# Minibinder against the FAD assembly factor SdhE

This page follows a 65-residue minibinder against SdhE, the FAD assembly factor, from *Acidisoma*. Proteins of this family help attach FAD to succinate dehydrogenase. Structures and effects alike were computed; nothing here was measured in an experiment.

Target sequence: MSDSVPDLDQRRRRLLFRATHRGTHELDLLIGGFVSSRLHAFTTDELTEIERLLELPEPDLAEWLTRRQAVPPALDHPLLQAMIAAGGK

Starting design: MAALSSSALGRRTARWIRDYRRYIGSNSDEEFDEGIDDIARWLPRARRFIRRHRRAFRRFWRSLP

Here is the predicted structure of the unmutated complex.
Amino acid sequence: MSDSVPDLDQRRRRLLFRATHRGTHELDLLIGGFVSSRLHAFTTDELTEIERLLELPEPDLAEWLTRRQAVPPALDHPLLQAMIAAGGK
Amino acid sequence: MAALSSSALGRRTARWIRDYRRYIGSNSDEEFDEGIDDIARWLPRARRFIRRHRRAFRRFWRSLP
Repeated sequence: MSDSVPDLDQRRRRLLFRATHRGTHELDLLIGGFVSSRLHAFTTDELTEIERLLELPEPDLAEWLTRRQAVPPALDHPLLQAMIAAGGK
Repeated sequence: MAALSSSALGRRTARWIRDYRRYIGSNSDEEFDEGIDDIARWLPRARRFIRRHRRAFRRFWRSLP
């Protein structure tokens, strides 16, 4: 299996791995659940944005996803807001 | 392999490599290189340990079913 365009199946599989291996059970469930539920539907641009979001510091992600802190305007991205909303906390 | 299992950092890295192999579904050395570099980026405290034991982790990767 060889493509000149990025293999979206392998890229998506790698993204799922990163989303589910965050280091705490809570973040594994919140981030992994959001990514796994939408993985098949992410566009290439959305995959890029999720990859960037997953690089943010774990303590910051934890505060935002549990709604203990508002997302700073400079980092306010529609996918991050969607992830927070999906967590329902 | 004994050195990798003797520390919490080694055990966590090996577990993540096993999961990565299962998720990716490829046994290629190129996929190992990408995966181990991702893990090192994700676990920055493990970066030196991973670099030091890279050959052992590659051998572990190749030994997975």

## The starting design and how it sits

The binder laid its helices 2 and 3 against a largely helical patch of the target. That patch is rich in positive charge, with Arg13, Arg14, Arg18 and Arg22, and has the aromatic ring of Phe17 near its middle.

From binder helix 2, Trp16, Asp19, Tyr20 and Tyr23 gathered around target Phe17, and all but Tyr20 also met target His21. Binder Ile24 packed against target Arg13 and Arg14, while its backbone hydrogen-bonded to Gln10. From helix 3, binder Glu34 and Asp38 formed salt bridges with target Arg14, and binder Arg41 formed one with target Glu55. Binder Ile39 packed on Phe17, and binder Trp42 lay against target Arg22 and Leu54.

Each candidate below was compared with the baseline, meaning the best design up to that point.

## Positions 14 and 35, behind the contact surface

The first candidate carried two mutations, alanine 14 to valine on helix 2 and glycine 35 to alanine on helix 3. Together they were computed to be strongly favorable, and the pair became the new baseline. Neither residue had a steady target contact before or after. The changes appeared elsewhere: binder Ile24 now also packed on target Gln10, and Trp42 reached Arg14. Binder Arg41 also came close to Arg14, a like-charge approach. Alanine suits a helix better than glycine, so a steadier binder may be part of the reason, though the contacts do not show it.

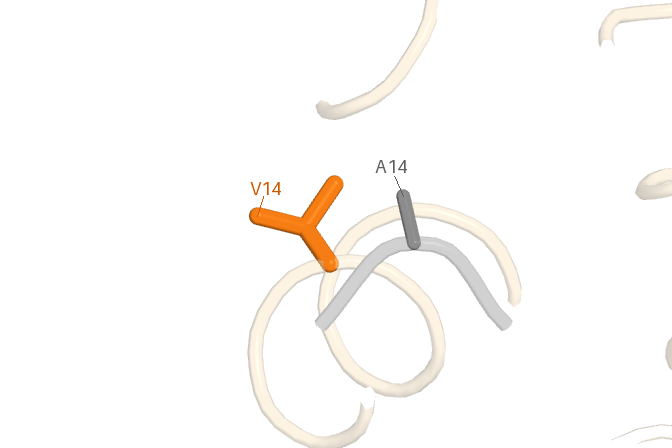
Close-up of alanine 14 to valine, with the old side chain in gray and the new one in orange; target residues are shown in blue where close enough, and none is here. Here and below, any dashes link polar atoms that lie close in one sampled model; a bond that most other predictions lack is treated as absent in the text.

## The aromatic side chains and Arg41

The next candidate combined tryptophan 16 to aspartate with tryptophan 42 to glutamine. Computed binding went down sharply, and the baseline stayed. In the baseline, Trp16 packed on target Phe17 and His21, while Trp42 covered Arg14, Phe17 and Arg18 and hydrogen-bonded to Glu55. The variant's modelled placement was too uncertain to read new contacts from. Losing two broad aromatic surfaces at once probably hurt, but the shares cannot be separated.

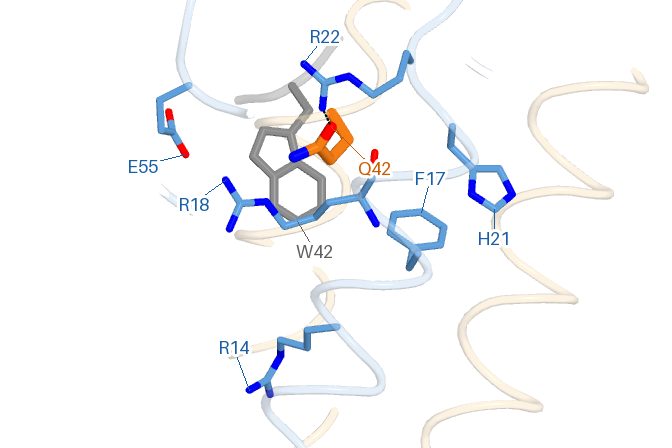
Close-up of tryptophan 42 to glutamine, near target Arg14, Phe17, Arg18 and Glu55.

Arginine 12 to threonine came together with tyrosine 23 to tryptophan, both on helix 2. The pair was computed to be highly unfavorable and was not carried forward. Arg12 had only brushed target Arg22 and Gly23. Tyr23 was far more engaged: it packed on Leu16, Phe17 and His21, hydrogen-bonded to Thr20, and made a backbone hydrogen bond to Arg13. Tryptophan is aromatic too, but larger, and may not have fitted the same space. No dependable pose was available to check this.

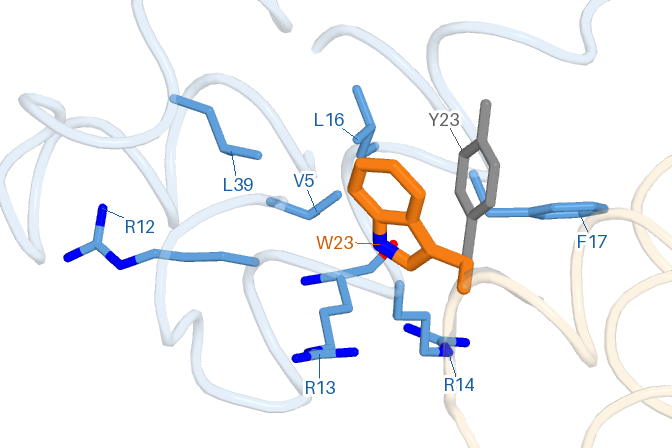
Close-up of tyrosine 23 to tryptophan, laid onto the earlier design's pose, near target Val5, Arg13, Leu16 and Phe17.

Another candidate changed tyrosine 20 to phenylalanine and arginine 41 to phenylalanine. Computed binding fell by a wide margin, so the baseline was unchanged. Tyr20 packed on target Phe17, and Arg41 paired with target Glu55 while sitting close to the like-charged Arg14. Phenylalanine at 41 cannot form that salt bridge, a plausible source of loss. The model gave no trustworthy new contacts, and the effect of position 20 was not isolated.

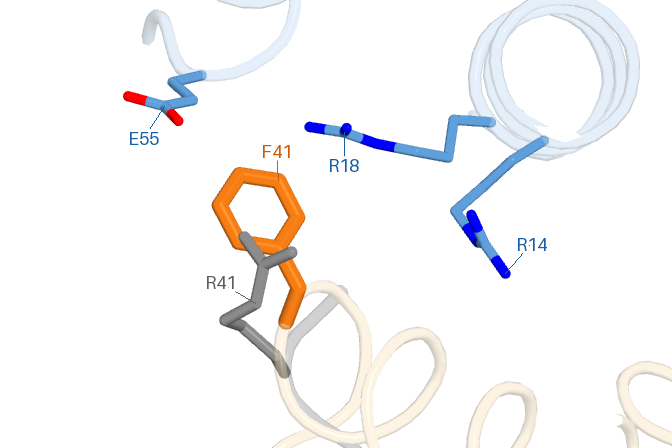
Close-up of arginine 41 to phenylalanine, near target Arg14, Arg18 and Glu55.

Tyrosine 23 to arginine was then paired with arginine 41 to proline. This, too, was computed to be strongly unfavorable, and the baseline was kept. Arginine at 23 would bring positive charge to a place where tyrosine had packed on Leu16, Phe17 and His21, with target Arg13 nearby. That may explain part of the drop. Proline, which fits poorly within a helix, also removed the partner of target Glu55, and the uncertain pose does not reveal which mutation mattered more.

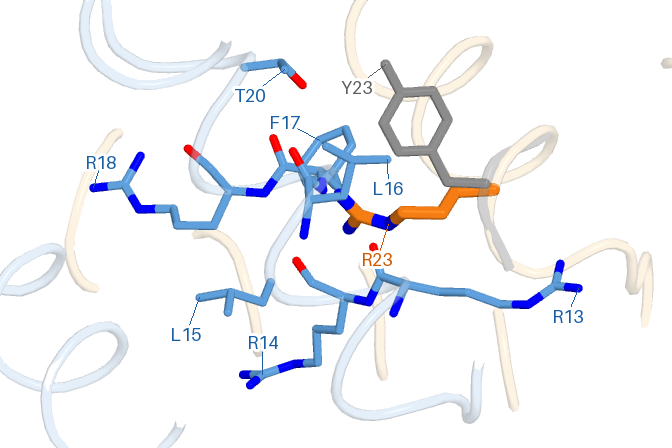
Close-up of tyrosine 23 to arginine, laid onto the earlier design's pose, near target Arg13, Leu16, Phe17 and Thr20.

Tyrosine 23 to isoleucine was examined alone. The mutation was computed to be unfavorable, though less drastically than the preceding candidates, and was dropped. Isoleucine still packed on target Leu16 and Phe17, and on Arg13. Gone were the packing on His21, the hydrogen bond to Thr20 and the backbone bond to Arg13; binder Trp42 also lost its contacts with Arg14 and Glu55. Isoleucine is greasy but has neither ring nor hydroxyl, which fits the loss.

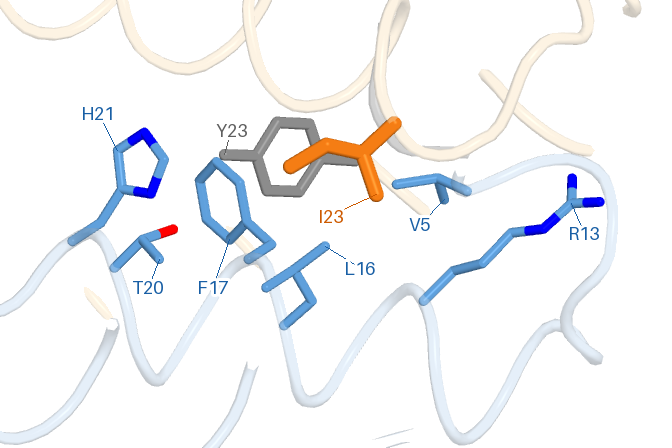
Close-up of tyrosine 23 to isoleucine, near target Leu16, Phe17, Thr20 and His21.

## The stretch facing Gln10, Arg13 and Arg14

One candidate joined isoleucine 24 to tyrosine with tryptophan 42 to glutamine. Computed binding dropped steeply, leaving the baseline in place. Ile24 had packed on target Gln10 and Arg14, with a backbone hydrogen bond to Gln10, while Trp42 covered Arg14, Phe17 and Arg18. The loss of tryptophan's aromatic surface may have contributed. With no clear pose, the effect of tyrosine at 24 remained open.

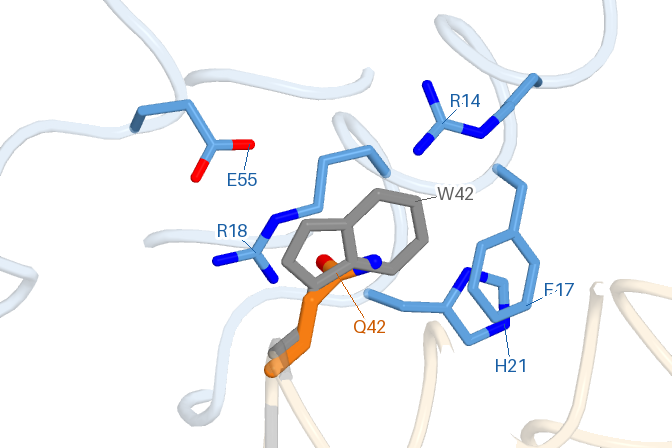
Close-up of tryptophan 42 to glutamine, laid onto the earlier design's pose, near target Arg14, Phe17, Arg18 and Glu55.

Isoleucine 24 to methionine was combined with glutamate 34 to leucine. The pair was computed to be favorable and became the new baseline. Methionine packed on target Gln10, Arg13 and Arg14, and its backbone hydrogen bond moved to Arg13. Glu34 had only grazed Arg14 by this stage, and Leu34 had no steady contact. Trp42 lost its hydrogen bond to Glu55. Methionine's long, flexible, apolar chain may suit this surface, but the gain belongs to the pair.

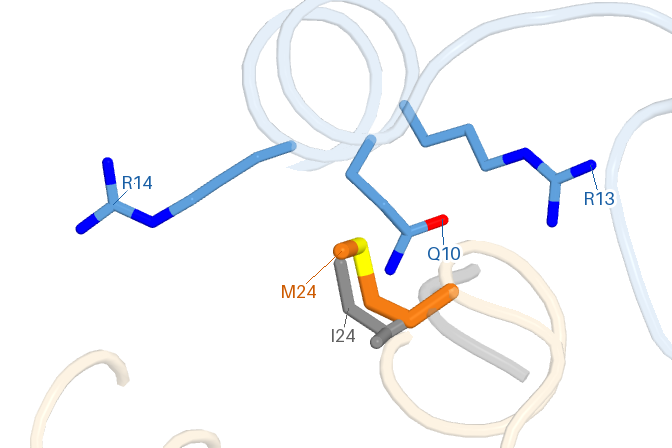
Close-up of isoleucine 24 to methionine, near target Gln10, Arg13 and Arg14.

## Asp19, Tyr20 and Tyr23 around Phe17

Aspartate 19 to asparagine was a single mutation on helix 2. It was computed to be severely unfavorable and was left out. Asp19 packed on target Phe17 and His21 and hydrogen-bonded to His21. Asparagine is similar in size but carries no negative charge, so the charge itself probably mattered beside this positively charged patch. The variant's pose was too unsure to show which contacts survived.

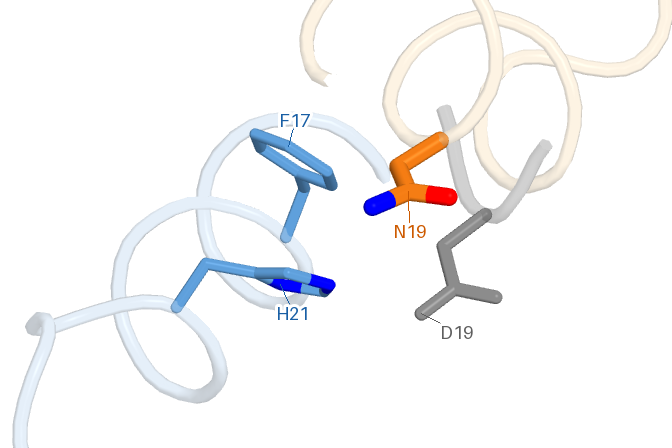
Close-up of aspartate 19 to asparagine, near target Phe17 and His21.

Tyrosine 20 to glycine next accompanied tyrosine 23 to isoleucine. Computed binding went down, and the baseline remained. Glycine merely grazed target Phe17, where Tyr20 had packed; isoleucine kept Leu16 and Phe17 but lost Val5, His21 and the hydrogen bond to Thr20. The binder shifted, and Trp16 and Asp19 came away from Phe17. New contacts from Trp16 to Gly23 and from Glu31 to Gln10 did not make up for this. Less aromatic cover over Phe17 is a likely reason.

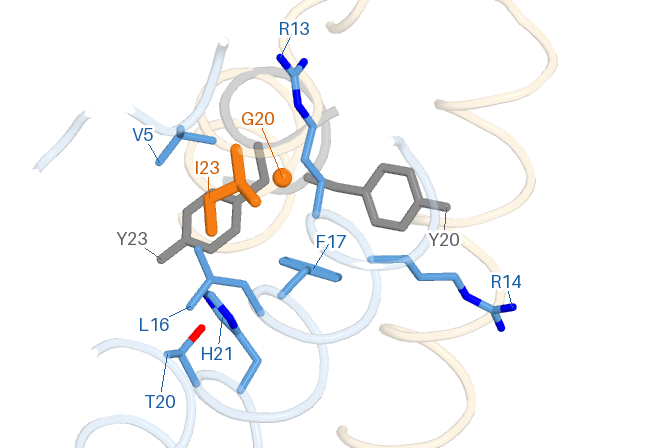
Close-up of tyrosine 23 to isoleucine and tyrosine 20 to glycine, near target Leu16, Phe17, Thr20 and His21.

Tyrosine 20 to glycine also appeared with leucine 34 to glutamine. The combination was computed to be highly unfavorable and was discarded. Tyr20 had packed on target Phe17, whereas Leu34 had no steady contact to lose. Glycine has no side chain to cover the ring, which may account for the fall, although the pose was unclear and this candidate alone did not separate the two mutations.

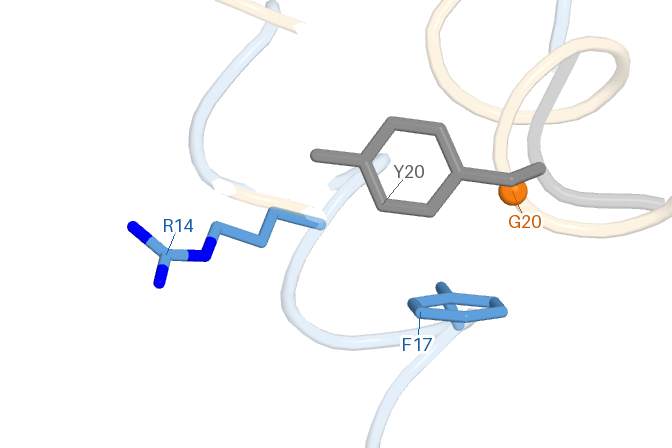
Close-up of tyrosine 20 to glycine, near target Arg14 and Phe17.

## Trp42 and its neighbors

Tryptophan 42 to glutamine came with leucine 43 to lysine, in the loop after helix 3. Computed binding went down greatly, and the baseline stood. Here the new contacts were readable: Gln42 hydrogen-bonded to target Arg18 and to the backbone of His21, and Lys43 to the backbones of His21 and Arg22. The pose shifted, however, and Tyr23 lost its bond to Thr20. The added polar bonds apparently did not replace the tryptophan's packing on Arg14 and Phe17.

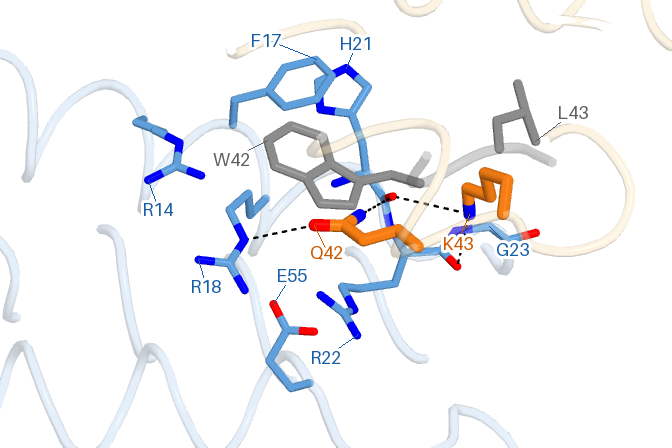
Close-up of tryptophan 42 to glutamine and leucine 43 to lysine, near target Arg18, His21 and Arg22.

A further candidate held tryptophan 16 to aspartate and tyrosine 23 to isoleucine. It was computed to be unfavorable and did not replace the baseline. Asp16 still met target Phe17 but not His21. Ile23 gave up Val5, Leu16, His21 and the bond to Thr20, though its backbone now bonded to Arg13. Asp19 and Trp42 also lost their packing on Phe17. Two aromatic rings fewer is a reasonable explanation for the pair.

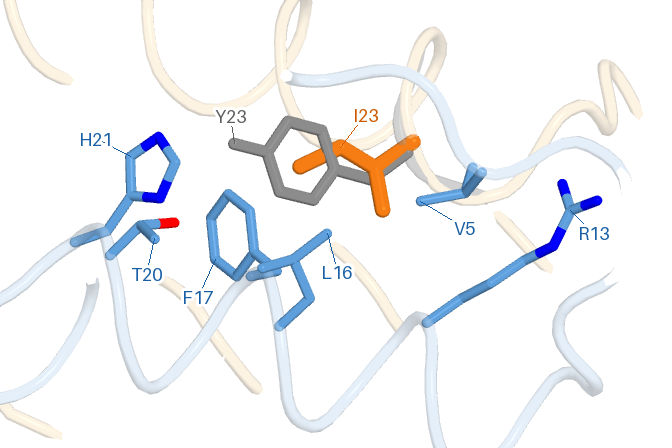
Close-up of tyrosine 23 to isoleucine, near target Arg13, Phe17, Thr20 and His21.

Methionine 24 to leucine was joined by tryptophan 42 to glutamine. Computed binding declined, and the baseline was retained. Leu24 kept the backbone bond to target Arg13 but lost the packing on Gln10, Arg13 and Arg14. Gln42 again hydrogen-bonded around Arg18 and His21 without covering Arg14 or Phe17. The binder shifted as well. Reduced apolar and aromatic packing fits the result, with the shares unresolved.

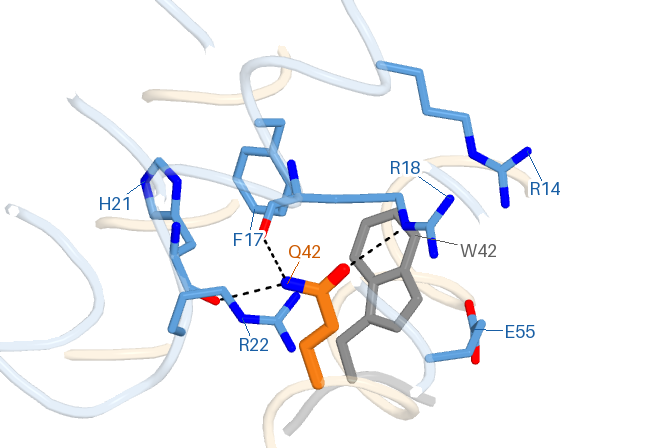
Close-up of tryptophan 42 to glutamine, near target Arg14, Phe17, Arg18 and His21.

## Arg12 and position 34, at the margins

Arginine 12 to methionine was paired with arginine 21 to glutamine, both on helix 2. Computed binding was essentially unchanged, and the baseline was not replaced. Arg12 gave up a hydrogen bond to the backbone of target Arg22, and Met12 only skimmed Gly23. Position 21 had no steady contact either way. Removing two positive charges near an arginine-rich target may have offset the lost bond.

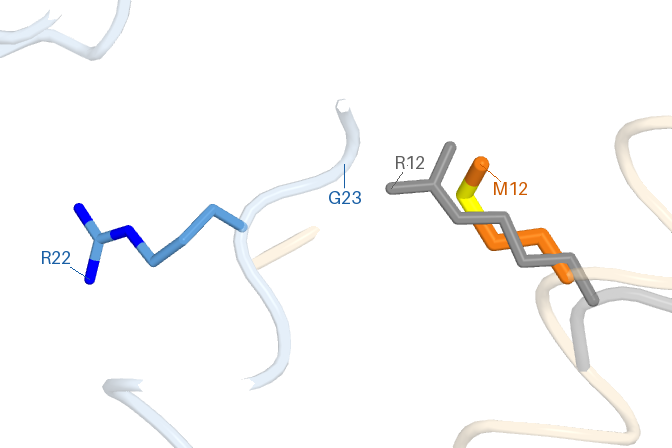
Close-up of arginine 12 to methionine, near target Arg22 and Gly23.

Leucine 34 to glutamine was then tested alone on helix 3. It was computed to be favorable and was carried forward. Leu34 had no steady target contact, and Gln34 did little more than graze Arg14. A polar side chain may suit this exposed edge better than a greasy one, but so light a contact does not fully explain the gain.

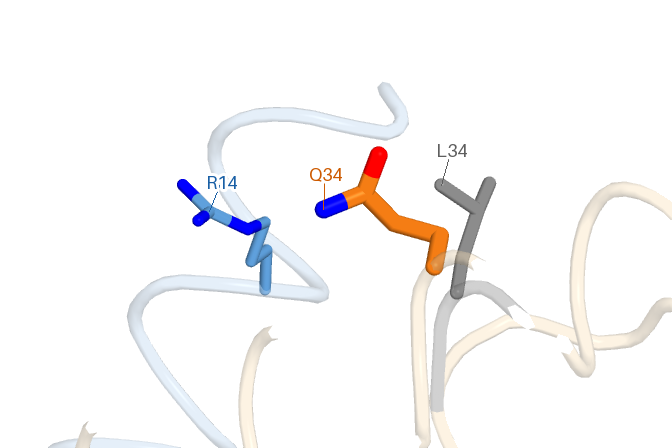
Close-up of leucine 34 to glutamine, near target Arg14.

## The final design

The glutamine 34 candidate was the best overall, with predicted binding far stronger than that of the starting design. It combined valine 14, methionine 24, glutamine 34 and alanine 35.

Final design: MAALSSSALGRRTVRWIRDYRRYMGSNSDEEFDQAIDDIARWLPRARRFIRRHRRAFRRFWRSLP

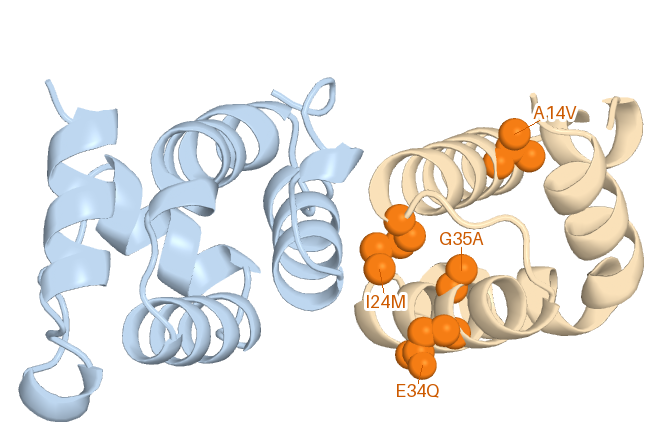
The whole final complex, with the target in pale blue, the binder in pale orange and the side chains that differ from the start as orange spheres.

## What this target wants from a binder

The predictions favor aromatic cover over target Phe17. Tyrosine at 23 has the clearest support, since isoleucine alone was unfavorable and every other replacement came in a losing pair. Tyrosine at 20 is also supported: glycine 20 with glutamine 34 lost badly, while glutamine 34 alone gained. Tryptophan at 16 and 42 looks valuable, but neither was ever changed alone.

Negative charge matters at 19, where even asparagine was costly. Asp38, which was never varied, pairs with target Arg14. Arg41 offers a partner for Glu55, though its replacements were always tied to other mutations. Methionine looks suitable at 24, with the same caution.

At the margins, polar glutamine is favored over leucine at 34, and Arg12 appears replaceable by methionine when arginine 21 also becomes glutamine. The main things to avoid are stripping rings from around Phe17, neutralizing Asp19, and expecting new hydrogen bonds to make up for lost packing. Positions 14 and 35 are a reminder that residues without target contacts can still matter.